# A minibinder against a DUF3106 domain-containing protein

The target was a DUF3106 domain-containing protein from Gammaproteobacteria.

Target sequence: MKFFGLLLFFIAYTTQVFANDCLYQRFETYANLQVEWQKDFTELIVSKFPELSDVAERNKKQQLALIRQRFVAFSIYLKTSPEKIQRQKAINQWVDLSPEVKEDLSLKYPEFKNALEKVNSFKAMPSHKDGEKLREILRTEIVPSHEFTGRLETFNSNVETLNDGSCR

Starting binder: MDDDVDVDVDVDDDDDDDDDVKILKQYGPPNKHMRIYEVEKGNKRFFLSVYRNKNGDIVVRPFFILFK

Predicted starting complex, target first:
Amino acid sequence: MKFFGLLLFFIAYTTQVFANDCLYQRFETYANLQVEWQKDFTELIVSKFPELSDVAERNKKQQLALIRQRFVAFSIYLKTSPEKIQRQKAINQWVDLSPEVKEDLSLKYPEFKNALEKVNSFKAMPSHKDGEKLREILRTEIVPSHEFTGRLETFNSNVETLNDGSCR
Amino acid sequence: MDDDVDVDVDVDDDDDDDDDVKILKQYGPPNKHMRIYEVEKGNKRFFLSVYRNKNGDIVVRPFFILFK
């Protein structure tokens, strides 16, 4: 019985480690897909409207900071409170970043505080002179285009493949 | 799919849950699987894609957030 109990404990421990690795790799792949989307989206804007490159790059950097903030929160929860990861939902909903959650993580974890400060640095910046022009071009030229909607559908499809497997 | 966008709008930079989401514009007749919205929440304007995945979940995914 004692050696049998030790074996069951070892099997249970190794199963938890493999499940966490699977969740980590899947969420890392999700983060990488989001980064590649932001690069692709920015390139589309700049290729058609090179005069908007500064504001498009600023938006990209802001989006990358948001992606990193969520990845840092995920990594903390995976290690400390994996039950807070909403695994039954679509991967974009795995991590809740309500103001209450962001405050709690900031107080406890320097790496999350640093990620949140980066996001807040963009909020503190003055309005970009071309911000409304970019919004107008998105409304009238980019978002209605078949080229954009096709790229967005491809990105969404790639993200959905991450919901097909199981991490059990 | 059409009426549920405000229930599931979760943007990464939302510091105040009390703000209502207002739909400013819906783009074109999308394919039956995806819609695109421009929305306002507080002082922020977003462009979102909304679709139903094969598990039946409504997925809301911002692809552009313009601060100020």

All structures and outcomes described here were computed, and none was measured.

## The central strands and their neighbours

Following Asp12Asn/Phe63Met/Leu66Glu, the binder was predicted to bind less tightly than the template, the best design so far and here the starting sequence. No reliable pose emerged. The changes removed a charge paired with target Arg70, a ring lying against target Trp37, Phe148 and Leu152, and a leucine resting on target Arg135.

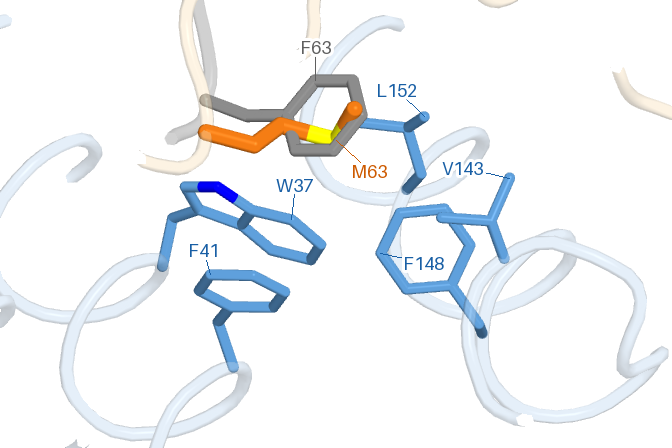
Phe63Met beside target Trp37, Phe148 and Leu152, with the old side chain gray, the new one orange and target residues blue. In every panel, a dashed line is a polar contact in that particular model; some don't hold up in repeat predictions, and the text doesn't count them.

Next to the template, the Glu38Gly/Arg61Leu mutant was predicted to bind worse. It too could not be placed with confidence. Binder Glu38 had formed salt bridges with target Arg135 and Arg139, while binder Arg61 had lain across target Phe155 and Val159 and hydrogen-bonded to Asn156. Neither replacement could supply those polar interactions.

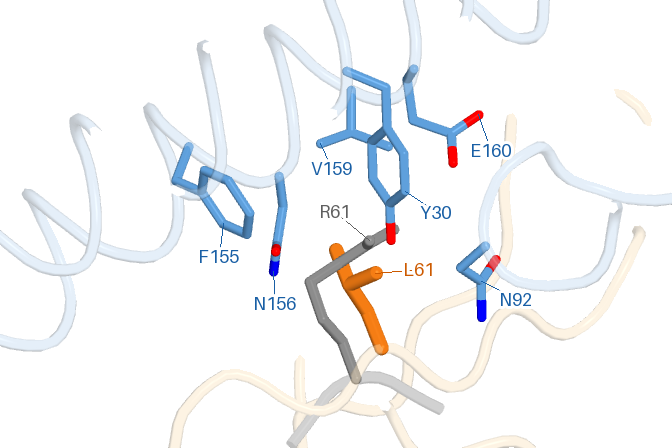
Arg61Leu near target Phe155, Asn156 and Val159.

The Glu38Arg/Ile65Val mutant performed on par with the template in the prediction and was not kept. The pose shifted, and binder Val65 settled against target Leu138. Binder Arg38 still touched target Arg139, but as a like charge, which suggested that the salt bridges at this position were dispensable.

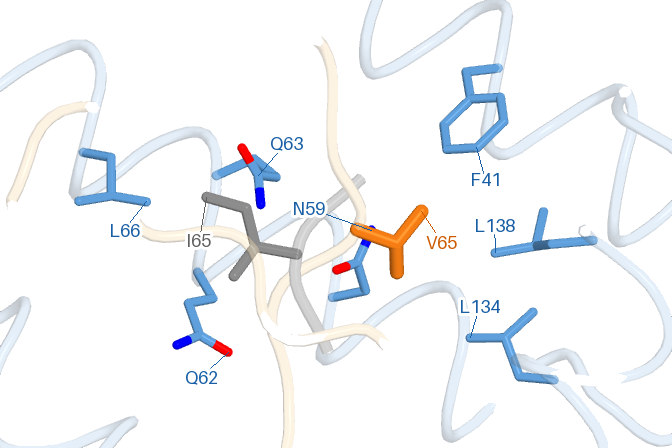
Ile65Val near target Asn59, Gln62 and Leu138.

With Ile36Leu/Val59Ile, modelled binding was about as tight as before, and the template stood. Binder Leu36 kept the contact with target Val143 but not Leu152, and binder position 59 still only grazed the surface. Both conservative changes appeared to be tolerated.

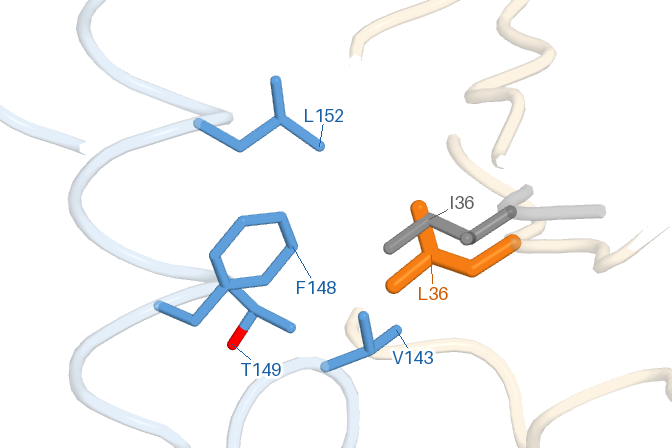
Ile36Leu beside target Val143 and Leu152.

Compared with the template, the Asp12Trp/Ile65Met/Phe67Gln mutant was expected to bind equally well and was set aside. Binder Trp12 stayed on target Leu66 without the salt bridge to Arg70, and the backbone of binder Met65 bonded to target Asn59. Binder Gln67 traded packing on target Gln62, Phe122 and Lys123 for hydrogen bonds to Lys123, Met125 and Arg135, which may have offset the losses.

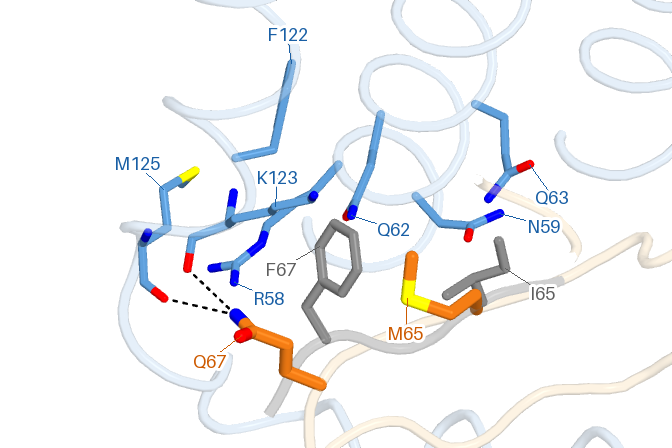
Phe67Gln and Ile65Met near target Asn59, Gln62, Lys123 and Met125.

## The loops and the C-terminal strand

Asp14Gly/Tyr27Leu performed better than the template in the prediction and replaced it. Binder Asp14 had scarcely reached the target, whereas Gly14 made a backbone hydrogen bond to target Lys123. Binder Leu27 kept the tyrosine's contacts with target Arg139 and Val143, and binder Pro29 took over target Pro144 while also reaching His146 and Thr149. Glycine's flexibility or leucine's smaller size may have let the loops settle closer.

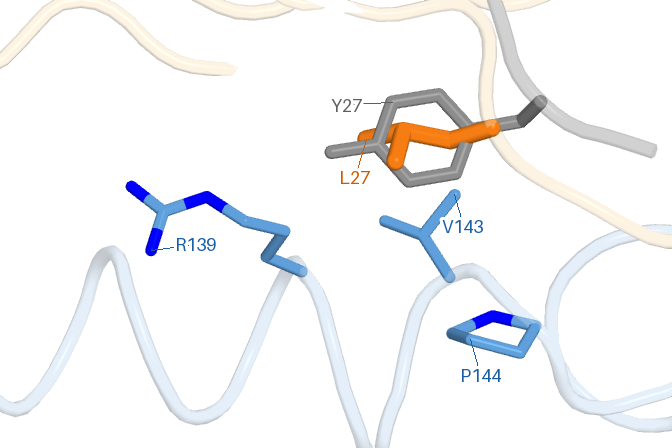
Tyr27Leu beside target Arg139, Val143 and Pro144.

After Val11Asp/Gly28Lys, computed binding was weaker than the template's. Neither new side chain held a steady contact, but the pose moved and binder Pro29 left target Pro144, His146 and Thr149. Any harm was probably indirect.

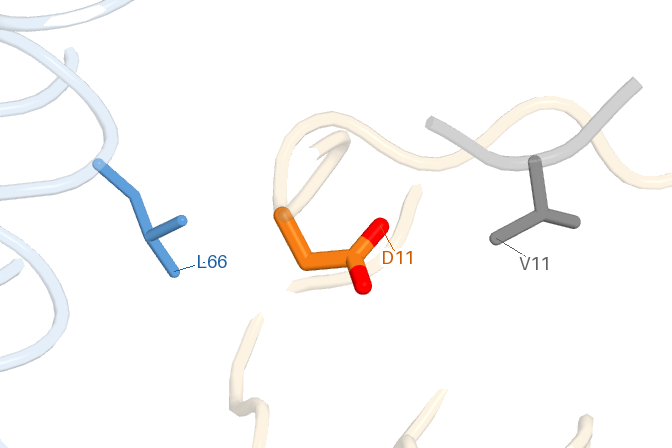
Val11Asp near target Leu66, with the old binder superposed on the new pose.

Next to the template, the Gly28Lys/Pro29Asn/Leu66Met mutant was predicted to bind better, and it was carried forward. Binder Lys28 and Asn29 made no lasting contact. Binder Leu66 had by then been lying against target Arg58 and Asn59, whereas Met66 packed on target Gly131, Leu134 and Arg135. A flexible, unbranched chain plausibly suited that surface, although the change was not tested alone.

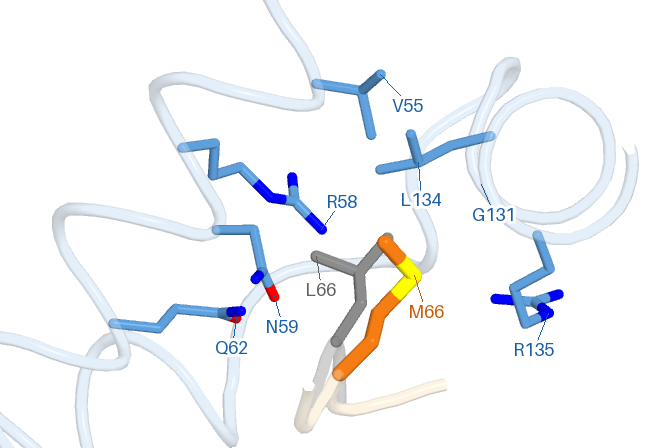
Leu66Met among target Arg58, Asn59, Gly131, Leu134 and Arg135.

Gly14Asp/Met66Phe/Lys68Leu performed far worse than the template in the prediction. Binder Asp14 lost the backbone hydrogen bonds that glycine had been making to target Gln69 and Lys102. Binder Phe66 touched target Asn59, Gly131 and Arg135 but missed Leu134, perhaps because a rigid ring could not follow methionine's path. Binder Leu68 preserved the backbone bond to target Ser127.

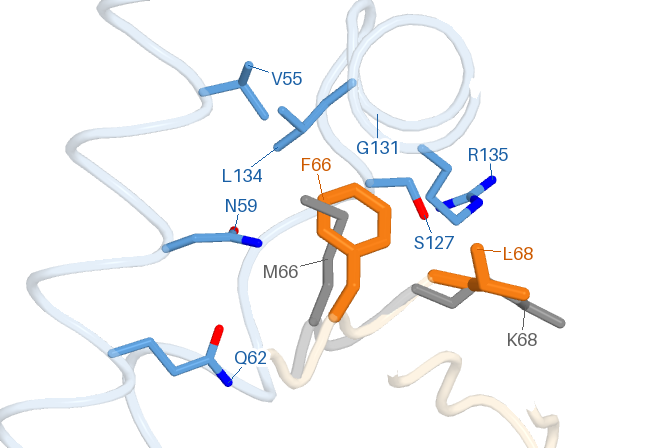
Met66Phe and Lys68Leu near target Ser127, Gly131, Leu134 and Arg135.

Following Val11Asp/Asn31Asp, the binder was expected to bind more tightly, and this mutant became the template. The changed residues offered little explanation: binder Asp11 had no steady partner, and Asp31 gave up a hydrogen bond to target Glu153. Nearby, however, binder Asp13 gained a backbone bond to target Lys102 and a salt bridge to Lys123, and binder Asn29 came to rest on target Thr149.

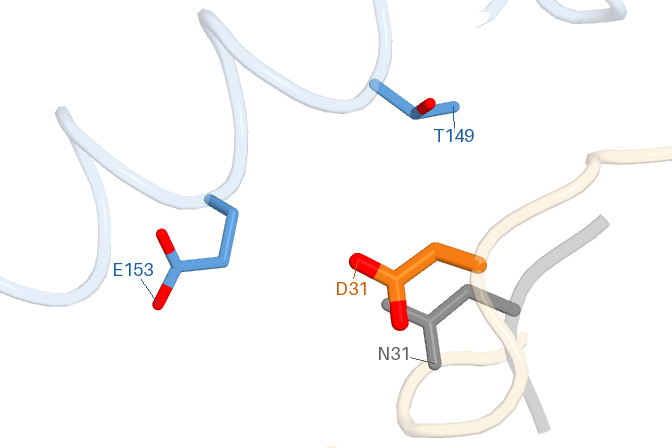
Asn31Asp beside target Thr149 and Glu153.

## The aromatic patch and its polar border

Relative to the template, the Tyr51Gln/Phe63Val mutant was predicted to bind far worse. Binder Tyr51 had packed on target Asn156 and Glu160 and hydrogen-bonded to the latter, while glutamine only brushed Asn156. Binder Val63 retained target Phe148 and Leu152 but no longer packed on Trp37, Phe41 or Val143. Valine was probably too small to span this hydrophobic patch.

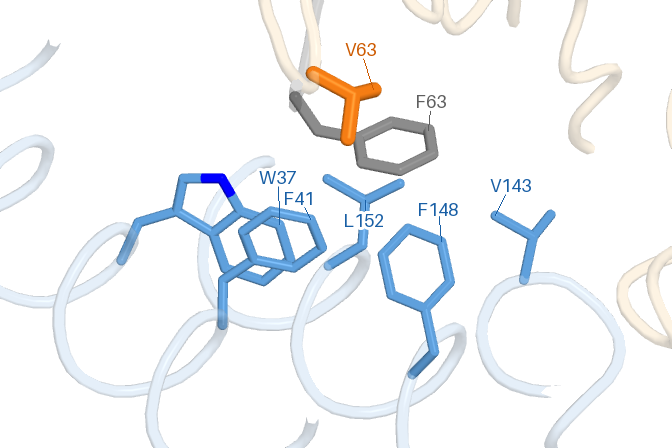
Phe63Val among target Trp37, Phe41, Val143, Phe148 and Leu152.

Asp10His/Asn43Lys performed on par with the template in the model and was not adopted. Binder position 10 exchanged a hydrogen bond to target Asn92 for bonding and packing with Gln93, apparently an even trade. Binder position 43 had no steady target contact in either form.

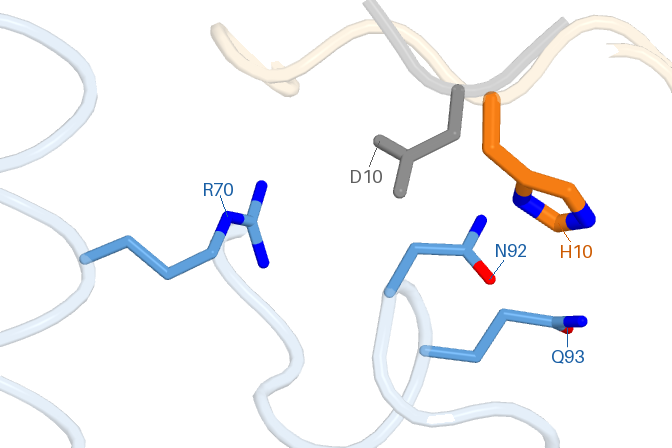
Asp10His near target Asn92 and Gln93.

With Met34Arg/Ser49Arg, predicted binding was far weaker than the template's. Binder Arg34 left methionine's place on target Leu152 and Glu153 for Asn156. Binder Arg49 kept serine's hydrogen bond to target Asn156 and added packing on Leu152, Phe155 and Asn156. The long, charged chains may have crowded their neighbours, since binder Tyr51 stopped packing on target Asn156 and binder Asn53 lost its bond to target Glu160.

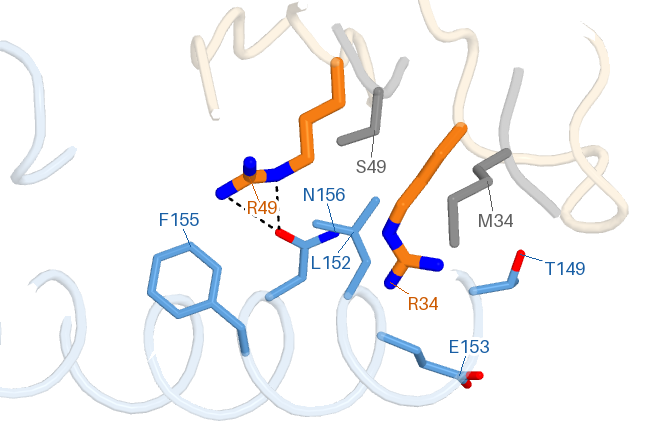
Ser49Arg and Met34Arg near target Leu152, Glu153, Phe155 and Asn156.

Next to the template, the Gly14Asp/Asp31Asn/Phe63Met mutant was computed to bind far worse. Binder Asn31 recovered its bond to target Glu153, and binder Asp14 touched target Leu97 and Ser98. Binder Met63, like valine before it, packed only on target Phe148 and Leu152, while binder Met66 slipped off target Gly131 and Leu134. This again suggested a need for the ring at position 63, although the accompanying changes could have contributed.

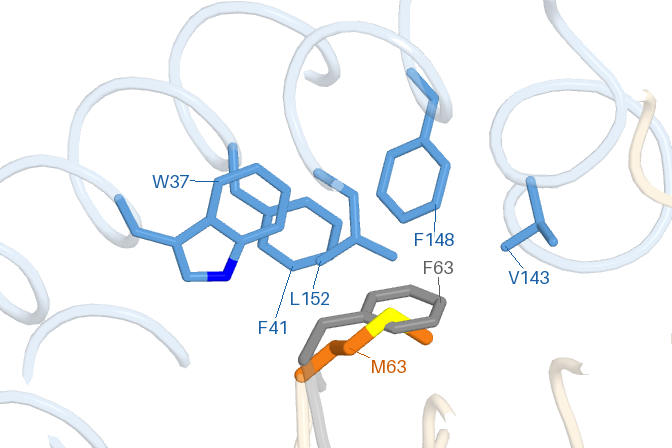
Phe63Met among target Trp37, Phe41, Val143, Phe148 and Leu152.

## The rim of the interface

Pro30Val/Ile65Gln performed worse than the template in the prediction. Binder Pro30 had covered target Pro144, Ser145, His146 and Thr149, of which valine retained only Thr149. Proline's ring may have held the loop in a matching shape. Binder Gln65 kept a backbone bond to target Gln63 but lost the one to Asn59.

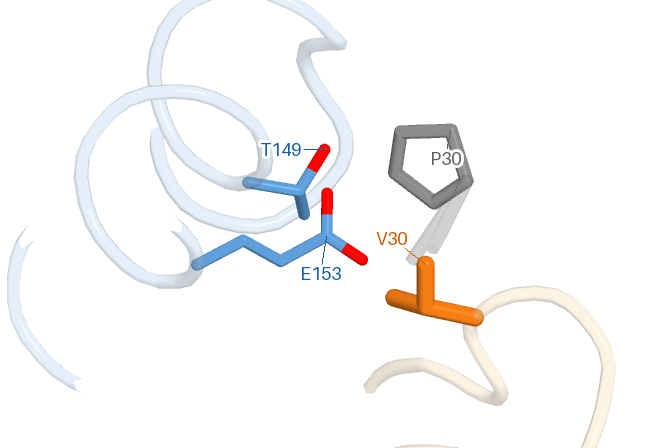
Pro30Val near target Thr149 and Glu153, with the old binder superposed on the new pose.

After Met1Leu/Gly14Asp/Leu27Phe, the binder was expected to bind less tightly than the template. Binder position 1 stayed out of contact, and Phe27 met target Arg139 and Val143 just as leucine had. Binder Asp14 found no steady partner, and its neighbours Asp12 and Asp13 lost backbone bonds to target Arg70 and Lys102, hinting that glycine helped to shape this loop.

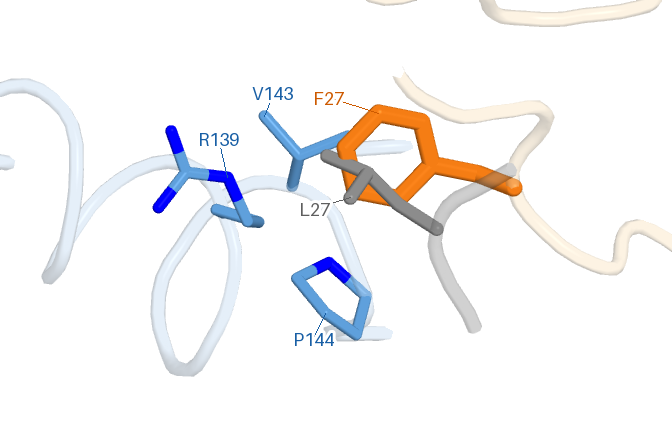
Leu27Phe beside target Arg139, Val143 and Pro144.

Compared with the template, the Asp12Glu/Val59Phe/Phe67Arg mutant was predicted to bind worse. Binder Glu12 formed a salt bridge with target Arg70, and binder Phe59 reached target Ala90 and Asn92. However, binder Asp13 and Asp15 lost salt bridges to target Lys123 and Lys102, respectively. Binder Arg67 exchanged packing on target Gln62 and Lys123 for a backbone bond to Ser127. Unlike the earlier glutamine, it brought a positive charge to a position beside target Lys123, a possible liability.

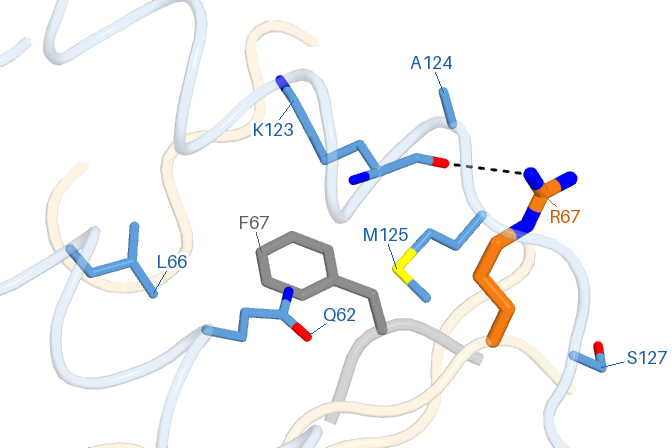
Phe67Arg near target Gln62, Lys123 and Ser127.

## The complex as a whole

The best design carried Val11Asp/Asp14Gly/Tyr27Leu/Gly28Lys/Pro29Asn/Asn31Asp/Leu66Met. Its interface was modelled with confidence, and it was predicted to bind far better than the starting binder.

Final binder: MDDDVDVDVDDDDGDDDDDDVKILKQLKNPDKHMRIYEVEKGNKRFFLSVYRNKNGDIVVRPFFIMFK

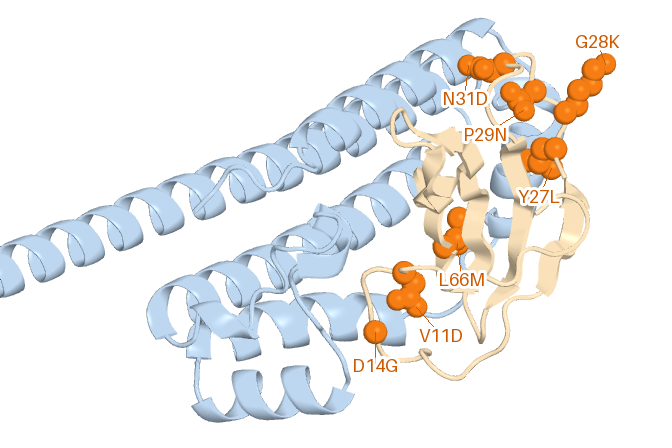
The final complex, with the target pale blue, the binder pale orange and the side chains that differ from the start as orange spheres.

The predictions favored a hydrophobic centre, with binder Phe63 spanning target Trp37, Phe41, Val143, Phe148 and Leu152, and flexible Met66 along target Gly131, Leu134 and Arg135. Binder Phe47 and Phe64 packed on target Leu138 and its surroundings, but neither was varied. At the border, the favored binder residues were Met34 on target Leu152, a small polar Ser49 at target Asn156, and Tyr51 and Arg61 reaching target Glu160.

In the binder's loops, the predictions favored acidic residues at 13 and 15 facing target Lys102 and Lys123, with glycine between them. They also favored leucine at 27 against target Arg139 and Val143, and proline at 30 over target Pro144 and His146.

Binder positions 10, 36, 38 and 43 appeared more tolerant. The predictions argued against a non-aromatic residue at 63, phenylalanine or glutamate at 66, arginines at 34 and 49, and a return to aspartate at 14. Every mutant combined several changes, so these preferences for individual positions remained inferences.